Biochemist: The target is a DUF3791 domain-containing protein from Clostridium, possibly just one domain of it.

Its sequence is: MTNKYSYKGQDITLDIIMKVEKIISIICEKTGETFEEVLKKFYKSNTYKALQNTESVLWAESSQYIVDELFREWESK

The starting antibody Fv, numbered sequentially along each chain, is: VH: EVHLLESGGNLVQPGGSLRLSCAASGFTLSKYVMSWVRQAPGKGLEWVSGVSASGGRTDYADAVKGRFTITRDNSKNTLYLQMNSLRAEDTAIYYCAKSGRGSQWGYPASWGQGTLVTVSS VL: DIQMTQSPSSLSASVGDRVTITCQASQDVSNYLAWYQQKPGKAPELRIYDASNLHTGVPSRFSGSGSGTDFTFTISSLQPEDIATYYCQQKRRLRSTFGPGTKVDIK

Predicted starting complex, target first:
């Protein structure tokens, strides 16, 4: 993982890494899909793109809030 | 709007087989986790089997593993439960259930009326 | 499989009473727990999901709390239409276990 993330001069890379791991875990537990399937779908999502854009401040929301946004995004397709 | 209709319940002898059907309407079956839950007369609920929305994952309660197979036919919007090597303890009303949306994913949220399976000699 | 227990197995209460039902899991299930109401001759109905969230259309007198192994379901003011058997359910991935049920009656 080569990504670095900062917000207002603060390094939030670990916060984002931990958030991603928890999001994937929650989705796996709710859907029963494999880690690999969830990871592939998650990395293609607009919600993940927003999470990577630190100015969105989405990384500050709870993991469950972000999971709910992902389900809304995937249900609308 | 959402409707689930189970059928195929019958009286069978121990060692016999049955195939249950669950016809779904008002939603696309392959978009949700689908499950079978049974209830023996006068007893509590028992989860039997489930299939992921992708269809790539299935799982079974220990009591039925190796004997029951969950499948679905997306062209008919129908879920199936093939039950082999039936035993007296498999006697129950069998419900088909659809998962909820959003954060309710995976929880049985919409249920059919059930179909009765009786295993007796 | 994870084992689930419920207390009490049955109860009788008056209209307007606060009713509390507990559910215990044999191991940590985080907050992946739901509560169902089943009236005689009917299929179960989801009331609470993820331990504390009300399912759509469920009256606010129903609530849930807990995480890990200990969970509570509460009806703040029992109504005649709440006569039913209540089940907790843990779910991890596709596998699931229901509790044995709690029968709630009116005195």
């Amino acid at each position: 993982m080569t990504n670095k993330y900062s917000y207002k001069g603060q390094d939030i890379t670990l916060d984002i890494i931990m958030k991603v791991e928890k999001i994937i875990s929650i989705i796996c537990e709710k859907t029963g899909e494999t880690f690999e399937e969830v990871l592939k779908k998650f990395y293609k999502s607009n919600t993940y793109k927003a999470l990577q854009n630190t100015e969105s401040v989405l990384w500050a929301e709870s993991s469950q809030y972000i999971v709910d946004e992902l389900f809304r995004e995937w249900e609308s397709k | 709007e959402v409707h689930l209709l189970e059928s195929g319940g019958n009286l069978v002898q121990p060692g016999g087989s049955l195939r249950l059907s669950c016809a779904a309407s008002g939603f696309t079956l392959s978009k949700y986790v689908m499950s079978w839950v049974r209830q023996a007369p006068g007893k509590g609920l028992e989860w039997v089997s489930g299939v992921s929305a992708s269809g790539g994952r299935t799982d079974y309660a220990d009591a039925v593993k190796g004997r029951f197979t969950i499948t679905r036919d997306n062209s008919k919007n129908t879920l199936y439960l093939q039950m082999n090597s039936l035993r007296a303890e498999d006697t129950a009303i069998y419900y088909c259930a659809k998962s909820g949306r959003g954060s309710q994913w995976g929880y049985p949220a919409s249920w059919g009326q059930g179909t009765l399976v009786t295993v007796s000699s | 499989d994870i084992q689930m227990t419920q207390s009490p197995s049955s109860l009788s209460a008056s209209v307007g009473d606060r009713v509390t039902i507990t559910c215990q899991a044999s191991q940590d299930v985080s907050n992946y727990l739901a509560w169902y109401q089943q009236k005689p001759g009917k299929a179960p109905e989801l009331r609470i999901y993820d331990a504390s969230n009300l399912h759509t259309g469920v009256p606010s007198r129903f609530s849930g709390s807990g995480s890990g192994t200990d969970f509570t379901f509460t009806i703040s003011s029992l109504q005649p239409e709440d006569i039913a058997t209540y089940y907790c359910q843990q779910k991890r991935r596709l596998r699931s276990t229901f509790g044995p049920g709690t029968k709630v009656d009116i005195k």

Where is the site?

Structural biologist: It spans a helix ending in target E29, K30 and T31, the following loop from G32 to T34, and a second helix bearing D68, F71 and E75. Every structure here, and every gain, loss or tie, is computed rather than measured.

Biochemist: Light D50, in CDR-L2, forms a salt bridge with target K30. What does D50T do?

Structural biologist: It is predicted to diminish binding sharply, and the model cannot place the antibody with confidence. Threonine has no negative charge to offer the lysine, which probably explains the loss.

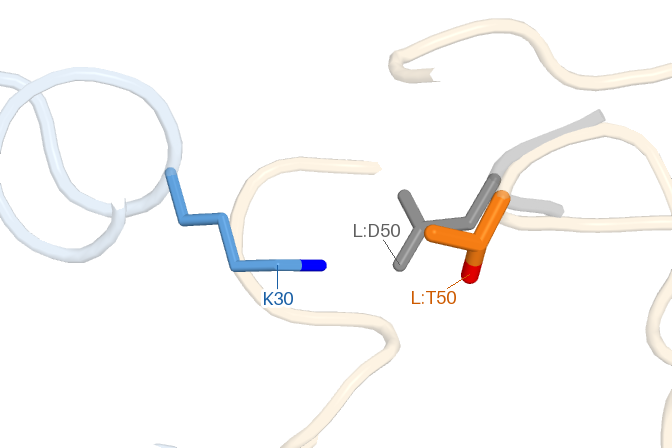
Light D50T is overlaid on the earlier pose beside target K30, with the old side chain gray, the new one orange and target residues blue. The close-ups each come from a single predicted structure, whose polar contacts are dashed; the text follows the consensus of the predictions, so the two can differ.

Biochemist: Light N53, in the same loop, has no consistent contact with the target. How does N53R fare?

Structural biologist: It is superior by the score and becomes the running best. The arginine forms a salt bridge with target D68, while heavy W105 gains contact with target K30 and light R93 with target G32. A long, positive side chain apparently reaches an acid that asparagine cannot.

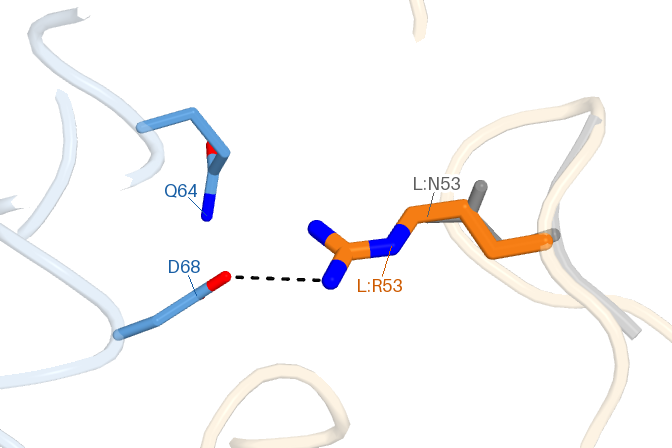
Light N53R is shown with target Q64 and D68.

Biochemist: Heavy G106, in CDR-H3, only grazes target K30. What about G106Q?

Structural biologist: That candidate is far less likely to bind, by the model, and has no reliable pose. There may be no room for a side chain, or the loop may need glycine's flexibility.

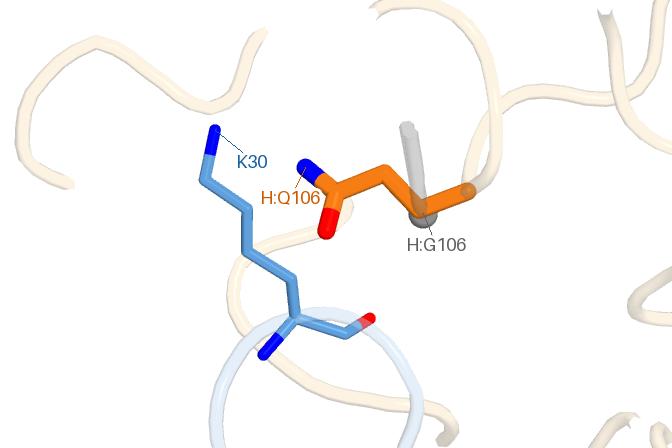
Heavy G106Q is shown with target K30.

Biochemist: Light R92, in CDR-L3, makes a salt bridge with target E29. And with R92H?

Structural biologist: The two are about level by the score, so arginine stays. Histidine lies against E29 and hydrogen-bonds to it, which seems to compensate for the salt bridge.

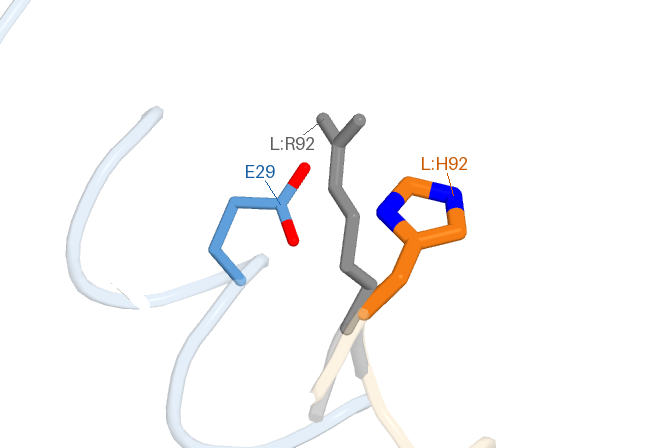
Light R92H is shown with target E29.

Biochemist: Heavy G100, in CDR-H3, makes marginal contact with target E75. What happens with G100P?

Structural biologist: It is predicted to bind much more weakly, with no dependable placement. So faint a contact explains little, but proline restricts the backbone and could distort the loop.

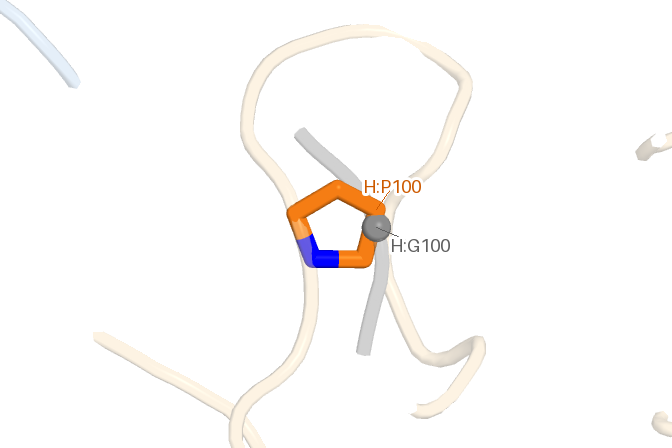
Heavy G100P is shown with no target residue close enough to draw.

Biochemist: Next door, heavy R101 forms a salt bridge with target E75. How does R101K compare?

Structural biologist: It is inferior by the score. Lysine rests against E75 without the salt bridge, and light R93 loses contact with target G32. Although the charge is preserved, the shorter side chain may position it less well.

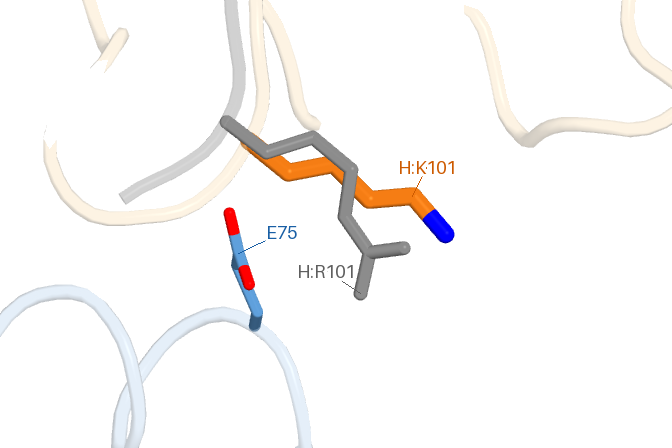
Heavy R101K is shown with target E75.

Biochemist: Light R93, in CDR-L3, lies against target C28, E29 and G32, and shares a backbone hydrogen bond with E29. What does R93H give?

Structural biologist: The change is predicted to diminish binding. The backbone bond survives, but the packing goes, as do the contacts of heavy W105 with target K30 and light L94 with target G32. Heavy S54, R57 and R101 gain contacts with target E37, G32 and E75 respectively, apparently too little compensation. Arginine's length probably suits this surface better than a compact ring.

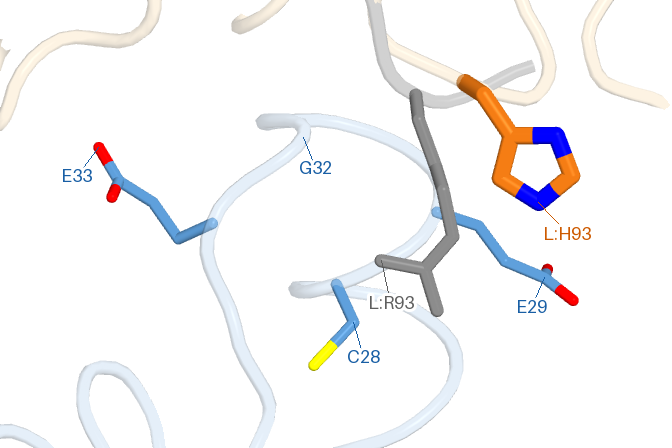
Light R93H is shown with target C28, E29, G32 and E33.

Biochemist: Light K91, also in CDR-L3, hydrogen-bonds to the backbone of target K30. What about K91R?

Structural biologist: By the model, it is much less likely to bind, and its pose is uncertain. Arginine's broad, flat end may not fit where lysine's small amino group does.

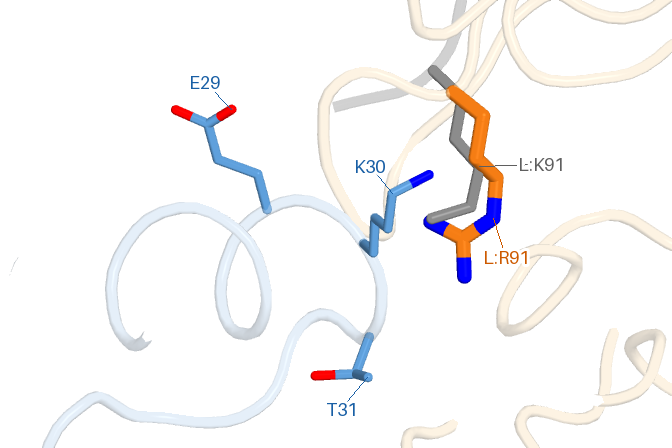
Light K91R is shown with target E29, K30 and T31.

Biochemist: Light Y32, in CDR-L1, sits against target E29 and K30. How does Y32M do?

Structural biologist: It is far inferior by the score, and no trustworthy arrangement emerges. Flexible methionine presumably cannot replace the flat surface that the ring offers those long side chains.

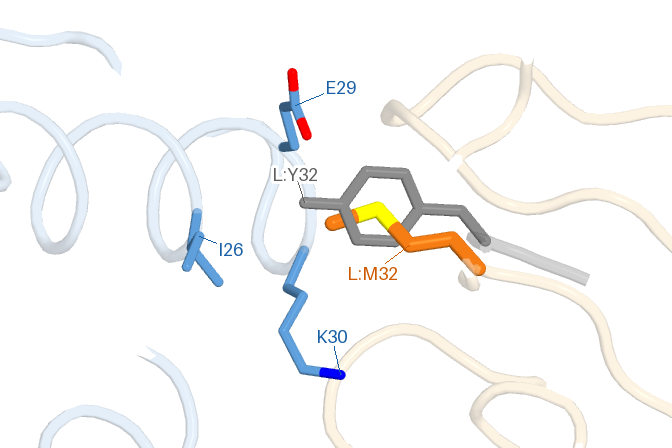
Light Y32M is shown with target I26, E29 and K30.

Biochemist: Heavy S54, in CDR-H2, hydrogen-bonds to target E33 through backbone and side chain. And S54T?

Structural biologist: Predicted binding is essentially unchanged, and serine remains. Threonine makes the same bonds, so the hydroxyl still serves and the extra methyl seems tolerated.

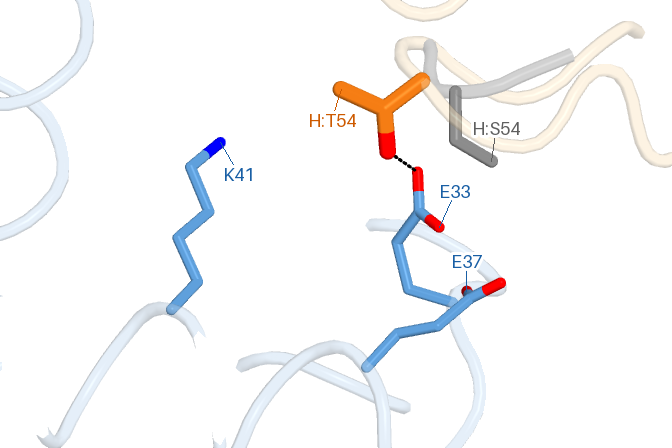
Heavy S54T is shown with target E33, E37 and K41.

Biochemist: Nearby, heavy S52 lightly brushes target T31 and E33. What comes of S52R?

Structural biologist: A large drop in predicted binding, with no convincing pose. Despite the acids nearby, arginine is probably too bulky so close to the target's loop.

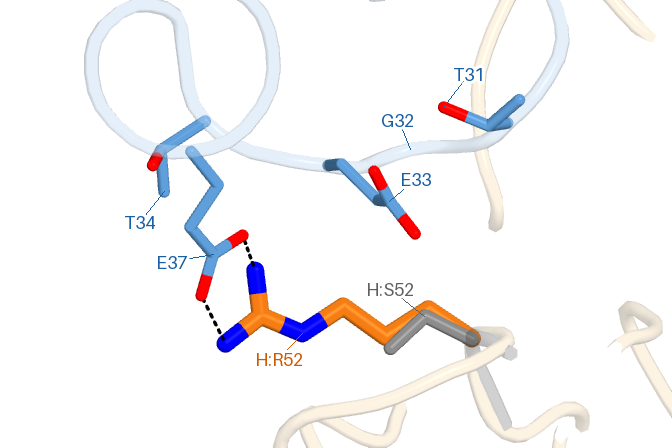
Heavy S52R is shown with target T31, G32, E33, T34 and E37.

Biochemist: Heavy W105, in CDR-H3, presses against target K30, T31, F71 and E75. What does W105Y do?

Structural biologist: It is predicted to bind more tightly, and joins light N53R in the running best. Tyrosine keeps the contacts with T31 and F71 but gives up the others, while heavy K31 gains a hydrogen bond to the backbone of target E75. The smaller ring may let neighbouring loops settle closer while still covering the nonpolar patch.

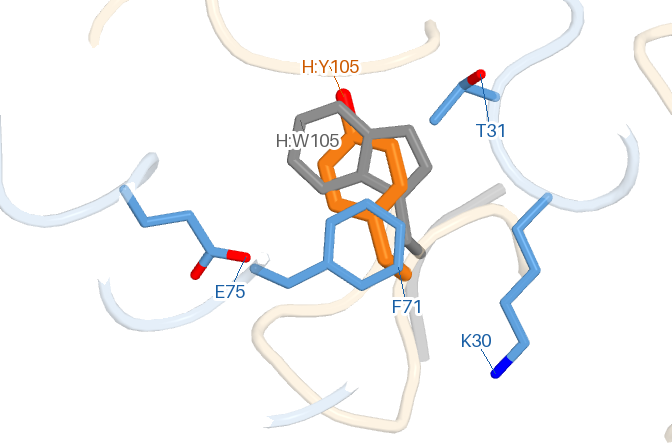
Heavy W105Y is shown with target K30, T31, F71 and E75.

Biochemist: In this running best, heavy S52 hydrogen-bonds to target E33. What about S52H?

Structural biologist: That candidate is predicted to bind far more weakly. Histidine touches E33 without the hydrogen bond, heavy A53 and S54 lose their backbone bonds to it, and heavy V33 leaves target T31. Heavy R57 does gain a salt bridge with target E37. As with arginine, added bulk seems to push the surfaces apart.

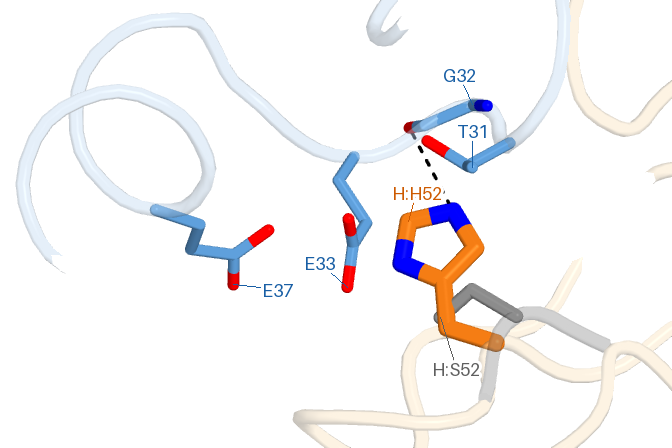
Heavy S52H is shown with target T31, G32, E33 and E37.

Biochemist: Light Y32 still rests on target E29 and K30. How does Y32N fare?

Structural biologist: It is predicted to diminish binding greatly. Asparagine scarcely reaches E29, heavy K31 loses its bond to target E75, and heavy S103 loses contact with target D68, though light K91 picks up bonds to the backbone of target E29 and K30. With both methionine and asparagine failing, the ring looks important.

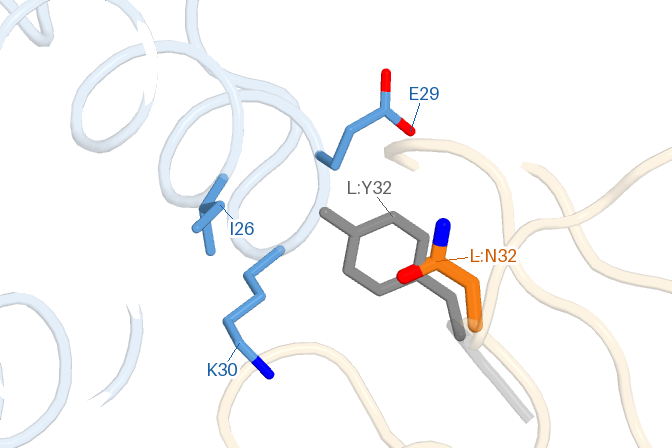
Light Y32N is shown with target I26, E29 and K30.

Biochemist: Heavy Y32, in CDR-H1, leans on target E75. What happens with Y32S?

Structural biologist: The model makes it much less likely to bind. Serine holds no lasting target contact, and heavy K31 loses its bond to the E75 backbone. Serine is probably too short to support that part of the interface.

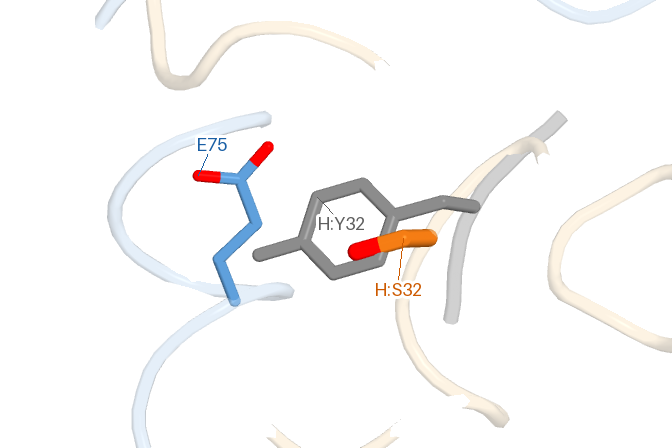
Heavy Y32S is shown with target E75.

Biochemist: Heavy R101 now has only a glancing contact with target E75. What about R101A?

Structural biologist: It is predicted to boost binding and becomes the running best. Alanine hardly meets E75 either, but heavy K31 now nestles against that glutamate. Lysine was tried when arginine still made a salt bridge. With that bridge already gone, trimming the side chain may cost little and leave room for neighbours.

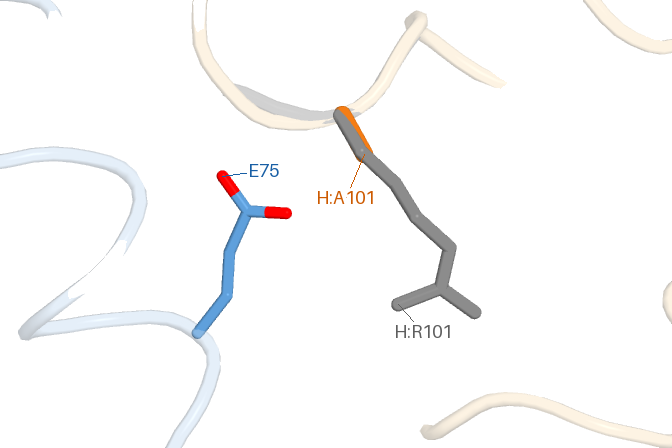
Heavy R101A is shown with target E75.

Biochemist: Which design is best overall?

Structural biologist: The one carrying light N53R, heavy W105Y and heavy R101A. It is far superior to the start by the score, and its interface is predicted with confidence.

Its sequence is: VH: EVHLLESGGNLVQPGGSLRLSCAASGFTLSKYVMSWVRQAPGKGLEWVSGVSASGGRTDYADAVKGRFTITRDNSKNTLYLQMNSLRAEDTAIYYCAKSGAGSQYGYPASWGQGTLVTVSS VL: DIQMTQSPSSLSASVGDRVTITCQASQDVSNYLAWYQQKPGKAPELRIYDASRLHTGVPSRFSGSGSGTDFTFTISSLQPEDIATYYCQQKRRLRSTFGPGTKVDIK

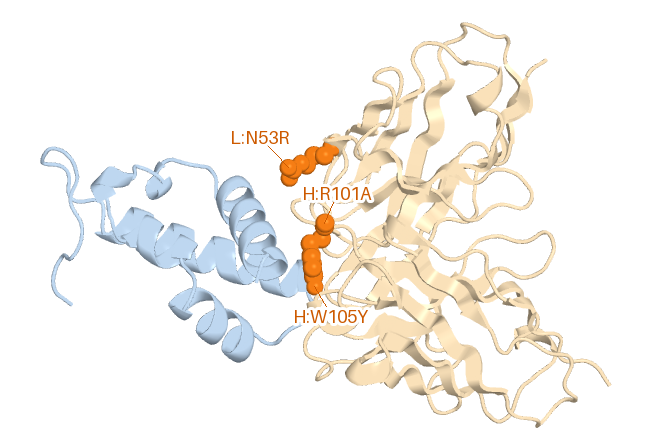
The final complex has the target pale blue, the binder pale orange and the side chains that differ from the start as orange spheres.

Biochemist: So what does this target want from a binder?

Structural biologist: The predictions favor complementary charges from the light chain: an acid at 50 for target K30 and arginine at 53 for target D68. Around target E29, they favor tyrosine at light 32, arginine at light 93, and arginine or histidine at light 92.

On the heavy chain, they favor tyrosine at 105 against target T31 and F71. Target E33 suits small hydroxyl side chains: serine at heavy 52, and serine or threonine at heavy 54. Target E75 is held by heavy K31, Y32 and the G102 backbone, with alanine preferred to arginine at heavy 101 once tyrosine occupies heavy 105.

They argue against bulk at heavy 52, proline for heavy G100, glutamine for heavy G106, and removing the ring at position 32 of either chain. Even a swap that preserves charge, such as light K91R, can be costly in the model, so shape appears to matter alongside charge.